# Reading an antibody interface with MraZ, one variant at a time

The starting design is an antibody Fv that sits across two helical stretches and the neighbouring loops of MraZ, a bacterial transcriptional regulator. All structures and effects described here are computed, and none comes from an experiment.

Target sequence: MFRGRFFHVMDDKGRITIPPRYREILQERTDRHLIVTNLDGYLIAFPQSEWEVIEQRLSQLSFLRKDFRAFQRLFVSGASECPLDRQGRILLPPSLREYAKLDKDVVLAGAVRCFEIWDRQLWDQEMTRIEAMDSDEVRKELGI

Starting design: VH: QVQLQESGPGLVKPSETLSLTCTVSGFDMSDYYLHWVRQAPGKGLEWLGVIDSDGWEVYNTPFTSRLTISVDTSKNQFSLKLSSVTAADTAVYYCARSPSGPLDHWGQGTLVTVSS VL: EIVLTQSPDFQSVTPKEKVTITCRASQSVGGYLHWYQQKPDQSPKLLIKHGFIRESGIPSRFSGSGSGTDFTLTINSLEAEDAATYYCQQGYRAPFTFGQGTKLEIK

Folding the sequences together gives this model.
């Protein structure tokens, strides 16, 4: 499972280093690629095996619903294969970097089955917003 | 067409090394994980190990001292060597590939008999 | 090692009946459970990946469900050509493992 927060610098070409532990998870499952897409102002990276599950569920949605088509337009059309190089890096397409407003400093945040890629400043703003939120409902469901 | 084909001697003497080659076509093996699986006569499937084109490899625990898997991308081949064989190693040996977890294509299998 | 236990080991079934095969993992494998069909004297064939996704070309009478430790392969309206041995396989973490197999025969 993907856990933790990792602070990295994206290079001038748009490459980011994948944490060694995340790379081990991919290898142990014989996953070849990451599929990276955009949502809510940040990027989400899925192992190819997890993306296949998402695609199957999406293919079962009624195309007659406007909200499903709108979501697919954002989420599926933004998806790109990002293979790991021998140095454990991926190249983010320019369109995804523009969507998430990535500069130099990025945060990789584990999200159990996937991980998120954020601009560092936007991540810090989001953490401030979340710390001010009431989480009582969620904490009750988790018993914490 | 995606194809995997096992080849090698069908008979190996006890204590010798079993050596098999899997020849692939219809796909770029650098994009896949490459597996060996065996099946003793009348028995179930036994996963032996996996390799990728970068040399990352994992072997099933009982085989770590006897099994070597290797890859030659220039020949579209990967191979298996199992040393110090006994009658218990008599099985049909399959090669297979995985793009993202499951073994989506398998070879036809080749029977290897260990007998003196 | 993640041990997979299938049930039943063997079942003789009448055509057009519904067949259910279970696979139980010794620890959670999430959704990383796959099903294979092996007909006599043939190599295994991938049927279901990731617990529920049919592989291309697999008839709709085959379905899969479950997650974590408990998984089910279902064959609705069994056909004579479905006589085979069925294996589950965990893809959660290498070293990978197979269940012991479930042999289906047609009455």
């Amino acid at each position: 499972m993907f856990r933790g927060r990792f602070f990295h610098v994206m290079d001038d070409k748009g490459r980011i280093t994948i944490p060694p532990r995340y790379r081990e998870i991919l290898q142990e499952r014989t996953d070849r690629h990451l599929i990276v897409t955009n949502l809510d102002g940040y990027l989400i990276a899925f192992p190819q095996s997890e993306w296949e599950v998402i695609e199957q569920r999406l293919s079962q949605l009624s195309f007659l619903r406007k909200d499903f088509r709108a979501f697919q337009r954002l989420f599926v059309s933004g998806a790109s294969e990002c293979p790991l190089d021998r140095q454990g890096r991926i190249l983010l397409p320019p369109s995804l970097r523009e969507y998430a407003k990535l500069d130099k400093d990025v945060v990789l945040a584990g999200a159990v089955r996937c991980f998120e890629i954020w601009d560092r400043q936007l991540w810090d703003q989001e953490m401030t917003r979340i710390e001010a939120m009431d989480s009582d409902e969620v904490r009750k469901e988790l018993g914490i | 067409q995606v194809q995997l084909q096992e080849s090698g001697p069908g008979l190996v003497k006890p204590s010798e090394t079993l050596s098999l080659t899997c020849t692939v076509s219809g796909f770029d093996m650098s994009d896949y994980y490459l597996h060996w699986v065996r099946q003793a006569p009348g028995k179930g499937l036994e996963w032996l190990g996996v390799i990728d084109s970068d040399g990352w490899e994992v072997y099933n625990t009982p085989f770590t001292s006897r099994l070597t898997i290797s890859v030659d991308t220039s020949k579209n081949q990967f191979s298996l060597k199992l040393s110090s064989v006994t009658a218990a190693d008599t099985a049909v040996y399959y090669c297979a590939r995985s793009p993202s977890g499951p073994l989506d294509h398998w070879g036809q299998g080749t029977l290897v008999t260990v007998s003196s | 090692e993640i041990v997979l236990t299938q049930s039943p080991d063997f079942q003789s079934v009448t055509p057009k009946e519904k067949v259910t095969i279970t696979c139980r993992a010794s620890q959670s494998v999430g959704g990383y459970l796959h099903w294979y069909q092996q007909k006599p004297d043939q190599s295994p064939k991938l049927l279901i990946k990731h617990g529920f996704i049919r592989e291309s070309g697999i008839p709709s009478r085959f379905s899969g469900s479950g997650s974590g430790t408990d998984f089910t392969l279902t064959i609705n309206s069994l056909e004579a050509e479905d006589a085979a041995t069925y294996y589950c396989q965990q893809g959660y973490r290498a070293p990978f493992t197979f269940g012991q197999g479930t042999k289906l025969e047609i009455k």

Binder residues are marked HC (heavy chain) or LC (light chain), and numbering is sequential along each chain.

The heavy chain covers the target loop from T30 to R32. HC Y33 lies against it, while HC D52 and HC D54 form salt bridges with target R32 and R86, respectively. The light chain meets the helices: LC Y32 hydrogen bonds to target R29 and E50, and LC H50, F52 and I53 gather around target V53.

Each variant is built on the best design so far, the template, and compared with it.

## 1. HC D31F and HC S100G

HC D31, in CDR-H1, only grazes target R32. HC S100, in CDR-H3, rests against target Q48 and hydrogen bonds to E52. With both mutations, predicted affinity decreases relative to the template, which stays as it is.

The variant cannot be placed reliably, so no contacts explain the result. Both mutations remove polar groups beside a polar surface, and either could be responsible.

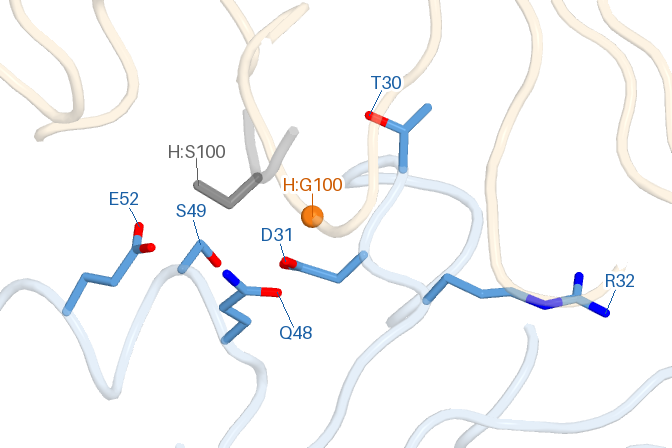
HC S100G near target Q48, S49 and E52, with the old side chain in gray, the new in orange and target residues in blue. These views use one predicted model apiece and draw its polar contacts as dashes; the discussion ignores those that don't recur across predictions.

## 2. HC S53T and HC S98N

Both serines make marginal contacts, HC S53 in CDR-H2 with target R32 and HC S98 in CDR-H3 with target T30. The double mutant is likely a better binder and becomes the template.

HC N98 hydrogen bonds to target T30, HC T53 has no lasting contact, and HC S100 loses its bond to target E52. The new bond may help, but the two mutations cannot be separated here.

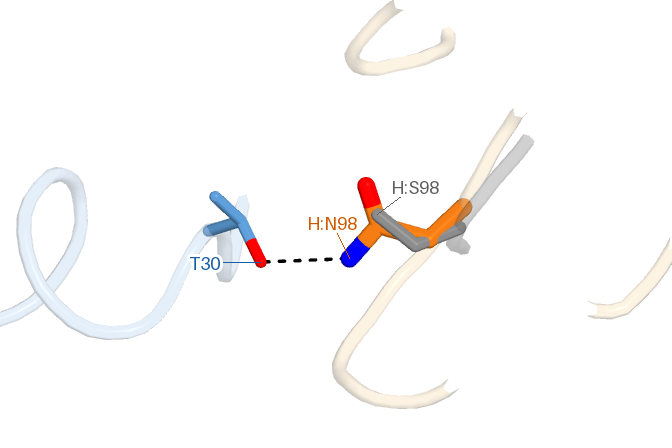
HC S98N beside target T30.

## 3. HC Y33D and HC N98S

HC Y33, in CDR-H1, lies across target T30, D31 and R32 and hydrogen bonds to the target D31 backbone. HC N98 bonds to target T30. Carrying both mutations, the binder is predicted to bind far worse, and neither is kept.

No reliable pose emerges. A short, charged aspartate probably cannot replace the ring's broad contact, although this pair alone cannot assign the blame.

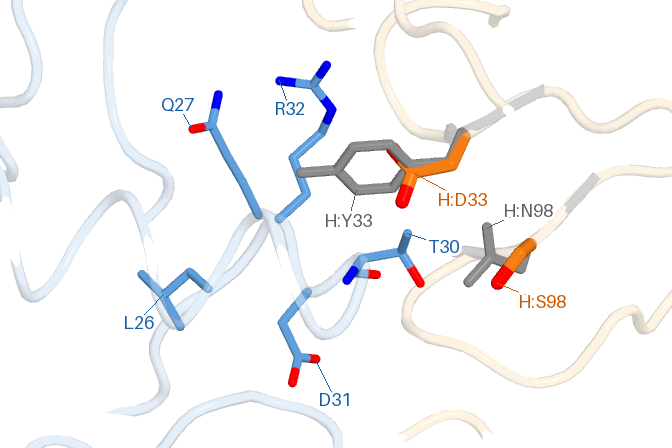
HC Y33D and HC N98S laid onto the template's pose, near target T30, D31 and R32.

## 4. HC Y33D and HC S100N

HC Y33, on the target's T30 to R32 loop, now changes together with HC S100, which leans on target Q48. If both mutations are made, the binder is expected to bind far worse, so the template stands.

Again the placement is uncertain. Suspicion falls on HC Y33D, the mutation shared with variant 3.

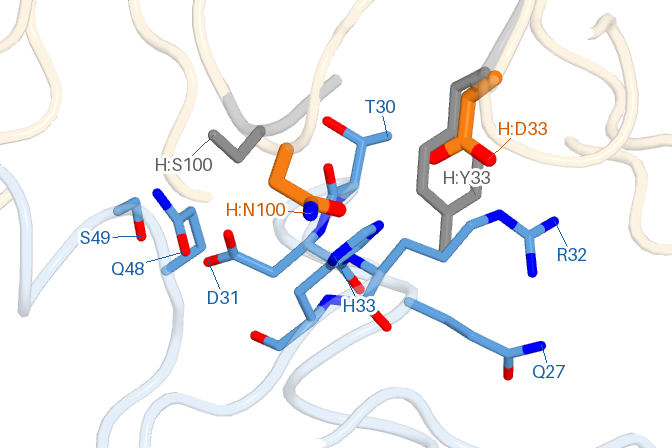
HC Y33D and HC S100N laid onto the template's pose, near target T30, D31, R32 and Q48.

## 5. HC D28S, HC D31F and LC G91S

HC D28 has no stable target contact, HC D31 brushes target R32 and H33, and LC G91 in CDR-L3 brushes target R29. With this trio, predicted binding suffers, and the template is unchanged.

HC S28 stays out of contact, while HC F31 and LC S91 only skim the target. HC S100 gains packing with target S49 and LC Y92 with target R29, but HC Y33 loses its packing with target D31. The phenylalanine may add hydrophobic surface without burying it, though its effect is not isolated.

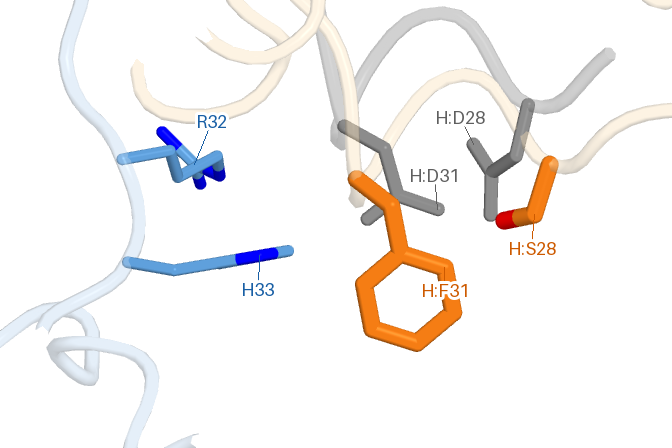
HC D31F and HC D28S with target R32 and H33.

## 6. HC D52N and HC P99T

HC D52, in CDR-H2, forms a salt bridge with target R32, and HC P99, in CDR-H3, lightly touches target T30 and R32. In this variant, predicted affinity increases, and both mutations are carried forward.

HC N52 merely grazes target Q27, but HC T99 makes a backbone-to-backbone hydrogen bond with target R32. That arginine loses its salt bridges to HC positions 52 and 54, gaining a salt bridge and a backbone hydrogen bond with HC D31. Proline restricts the backbone and lacks an amide hydrogen, so replacing it plausibly helps the loops pair. HC D52N may contribute too.

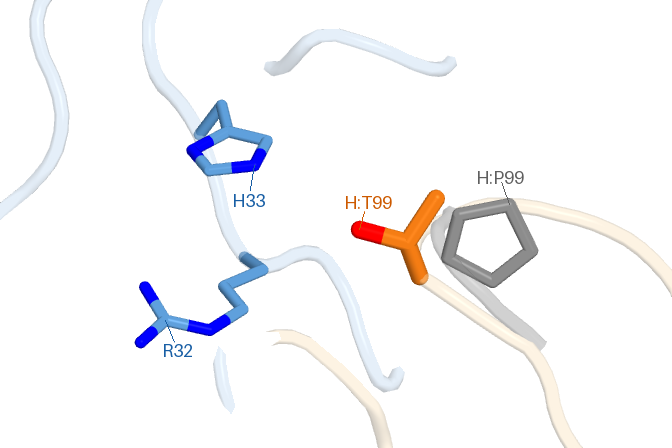
HC P99T beside target R32 and H33.

## 7. HC S30D, LC Y32R and LC I53L

HC S30 makes a backbone hydrogen bond to target R32. LC Y32, in CDR-L1, nestles against target R29, S49 and E50, bonding to R29 and E50, while LC I53, in CDR-L2, rests on target V53 and Q56. The triple mutant is likely a poorer binder and is set aside.

HC D30 and LC L53 preserve the old contacts. LC R32 forms salt bridges with target D31 and E50 but brings its positive charge close to target R29. That repulsion, along with the loss of HC D31's bonds to target R32, may outweigh the new bridges.

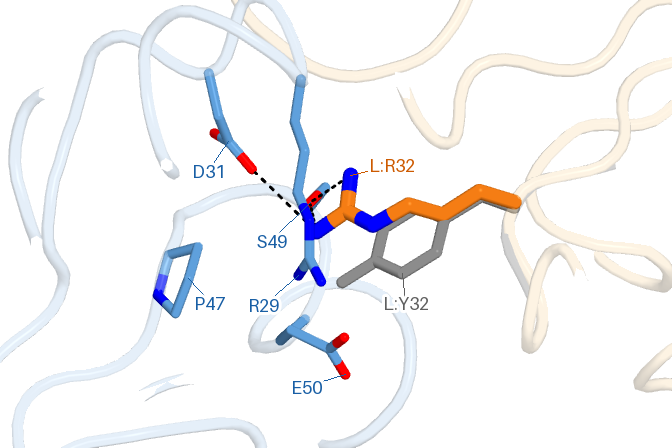
LC Y32R among target R29, D31, S49 and E50.

## 8. HC T53S

HC T53 has no persistent contact with the target. Carrying the original serine again, the binder is predicted to bind about as well as the template, which keeps its threonine.

HC S53 just reaches target R86, and LC Y32 loses its packing against target E50. The threonine's extra methyl group seems to matter little in this setting.

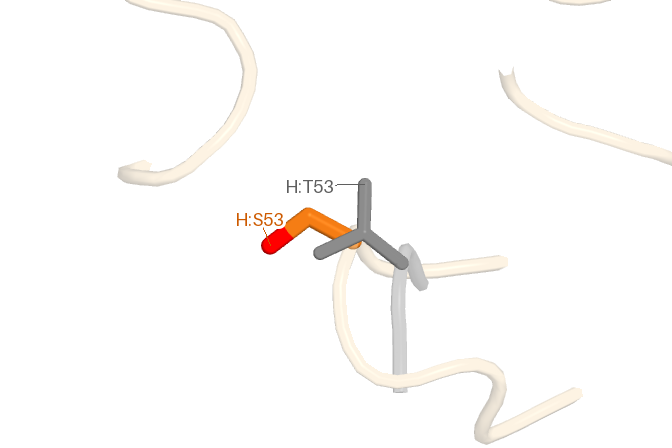
HC T53S, with no target residue near enough to draw.

## 9. HC Y33D

Here HC Y33, lying against target T30 and R32, changes alone. If this mutation is made, the binder is expected to bind far worse, so the tyrosine stays.

The variant has no dependable pose. This single change is enough for a large loss and could account for variants 3 and 4. The likely cause is lost aromatic packing, perhaps compounded by a negative charge near target D31.

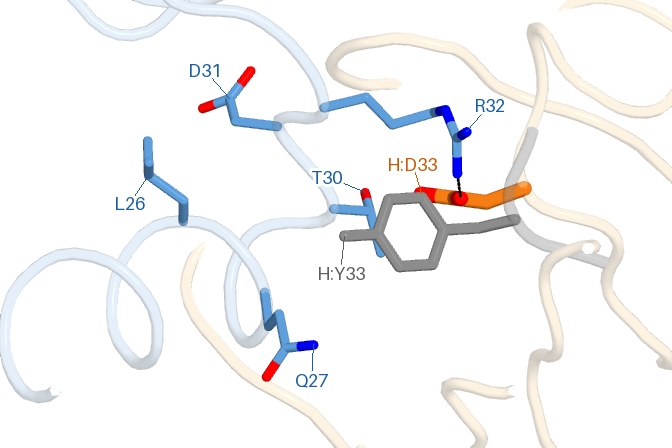
HC Y33D with target Q27, T30, D31 and R32.

## 10. HC S100Q

HC S100 sits against target D31 and Q48. With glutamine in its place, modelled binding suffers, and the serine is retained.

HC Q100 contacts target Q48 and S49 but no longer D31, and LC F96 loses its packing against target R29. A longer side chain may fit less comfortably between the target's loop and helix.

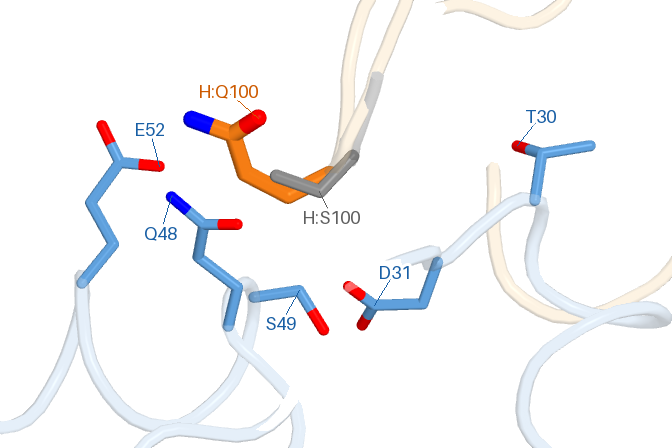
HC S100Q near target D31, Q48, S49 and E52.

## 11. HC Y33T and HC T99Q

HC Y33 covers target T30 and R32, and HC T99 pairs with the target R32 backbone. With these mutations, predicted affinity decreases sharply, and the template stands.

HC T33 reaches only target T30. HC Q99 hydrogen bonds to target H33 and Q48 but lacks the backbone pairing, and target R32 trades its bonds with HC D31 for a salt bridge with HC D54. Losing the ring probably hurts even without an added charge, though HC T99Q could share the blame.

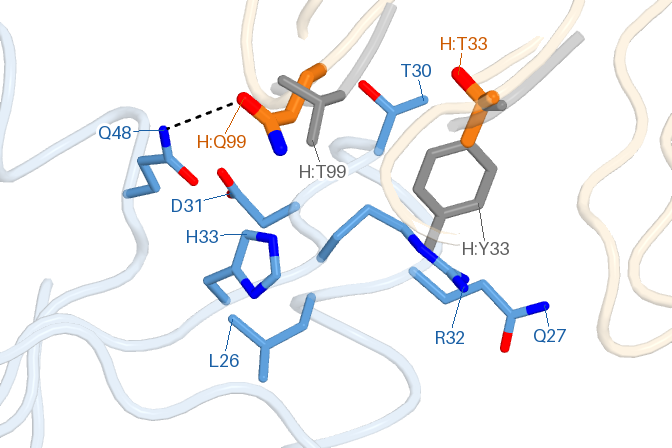
HC Y33T and HC T99Q with target T30, R32, H33 and Q48.

## 12. HC V58S, HC T99R and LC V29I

Neither HC V58 nor LC V29 makes steady contact with the target, while HC T99 has its backbone bond to target R32. This combination is likely a better binder and becomes the template.

HC R99 keeps that bond, lies against target R32 and H33, hydrogen bonds to H33 and forms a salt bridge with E81 on a target strand. Target R32 again switches from HC D31 to HC D54. Since HC S58 and LC I29 remain out of contact, the arginine's reach and charge are a plausible explanation, but indirect effects of the other two cannot be excluded.

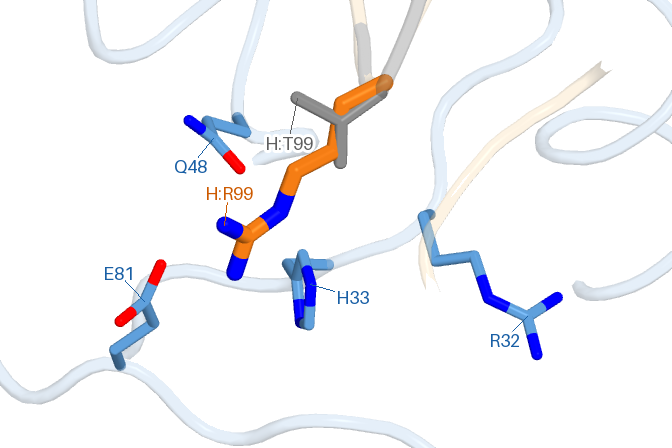
HC T99R with target R32, H33, Q48 and E81.

## 13. HC N98S

HC N98 hydrogen bonds to target T30, including its backbone. Carrying the original serine here, the binder is predicted to bind better, and this variant becomes the template.

HC S98 still bonds to target T30. New hydrogen bonds link HC D31 to target H33, HC T53 to target R86 through backbone, and HC R99 to target Q48, although HC W56 and HC R99 lose some packing. The smaller residue may let the loops settle differently. Asparagine was part of the gain in variant 2, so the preference may depend on its neighbours.

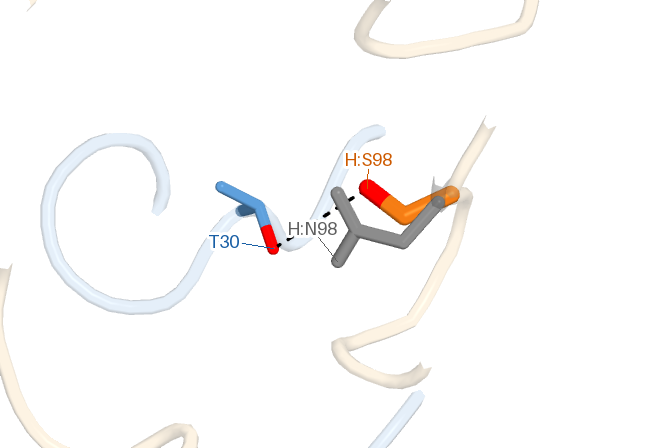
HC N98S beside target T30.

## 14. HC Y33D, HC N52D and LC F96V

HC Y33 spans target Q27, T30, D31 and R32 and bonds to the target D31 backbone. HC N52 rests on target R32, and LC F96, in CDR-L3, on target T30. With all three mutated, predicted binding suffers greatly, and none is kept.

The binder adopts a different pose. HC D33 pairs with target R69, HC D52 pairs with target K66 and R69, and LC V96 grazes target L64. These salt bridges apparently cannot make up for leaving the original site.

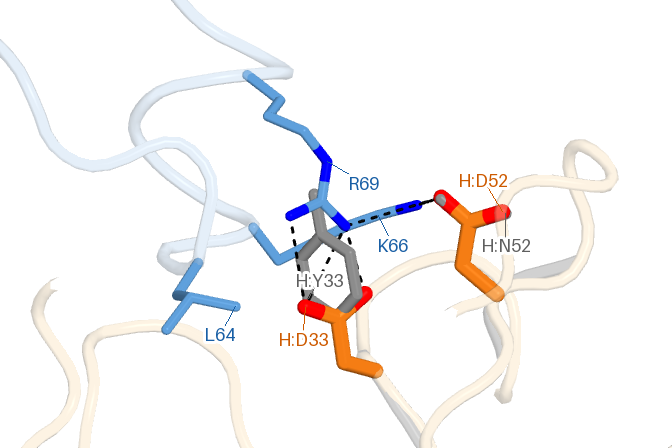
HC Y33D and HC N52D near target L64, K66 and R69, with the template laid onto the variant's pose.

## What MraZ wants from a binder

The best design overall is variant 13, which has a confidently modelled interface and is predicted to bind far better than the start. It carries HC D52N, S53T, V58S and P99R, plus LC V29I.

Final design: VH: QVQLQESGPGLVKPSETLSLTCTVSGFDMSDYYLHWVRQAPGKGLEWLGVINTDGWESYNTPFTSRLTISVDTSKNQFSLKLSSVTAADTAVYYCARSRSGPLDHWGQGTLVTVSS VL: EIVLTQSPDFQSVTPKEKVTITCRASQSIGGYLHWYQQKPDQSPKLLIKHGFIRESGIPSRFSGSGSGTDFTLTINSLEAEDAATYYCQQGYRAPFTFGQGTKLEIK

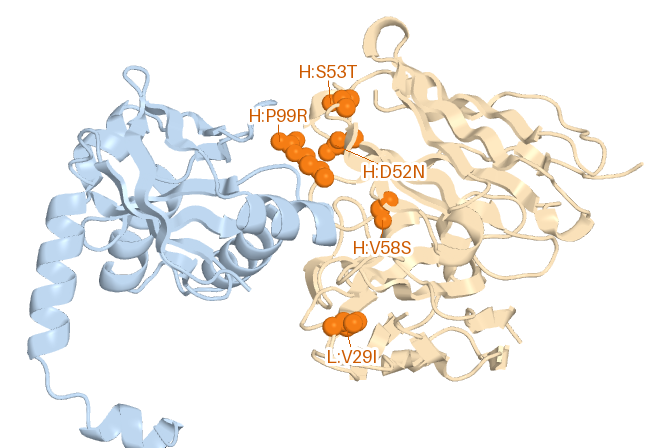
The final complex, with the target in pale blue, the binder in pale orange and side chains that differ from the start as orange spheres.

Above all, the predictions favor a close hold on the target loop from T30 to H33. Tyrosine at HC 33 supplies broad packing and a hydrogen bond, and every variant replacing it is predicted to bind far worse. Arginine appears to suit HC 99, pairing with the target R32 backbone while reaching target E81, although it is never tested alone. On either side, small polar residues are favored: serine over asparagine at HC 98 in the final setting, and serine over glutamine at HC 100.

Around this core, HC D54 offers target R32 an acidic partner, LC Y32 bridges target R29 and E50, and LC F96 rests on target T30. LC H50, F52 and I53 cover the helix around target V53. These roles rest mainly on modelled contacts, since no variant isolates them.

The predictions argue against losing the ring at HC 33 or lengthening HC 100 and, more tentatively, against phenylalanine at HC 31 or a positive charge beside target R29. They favor new polar contacts that leave the hold on the central loop intact.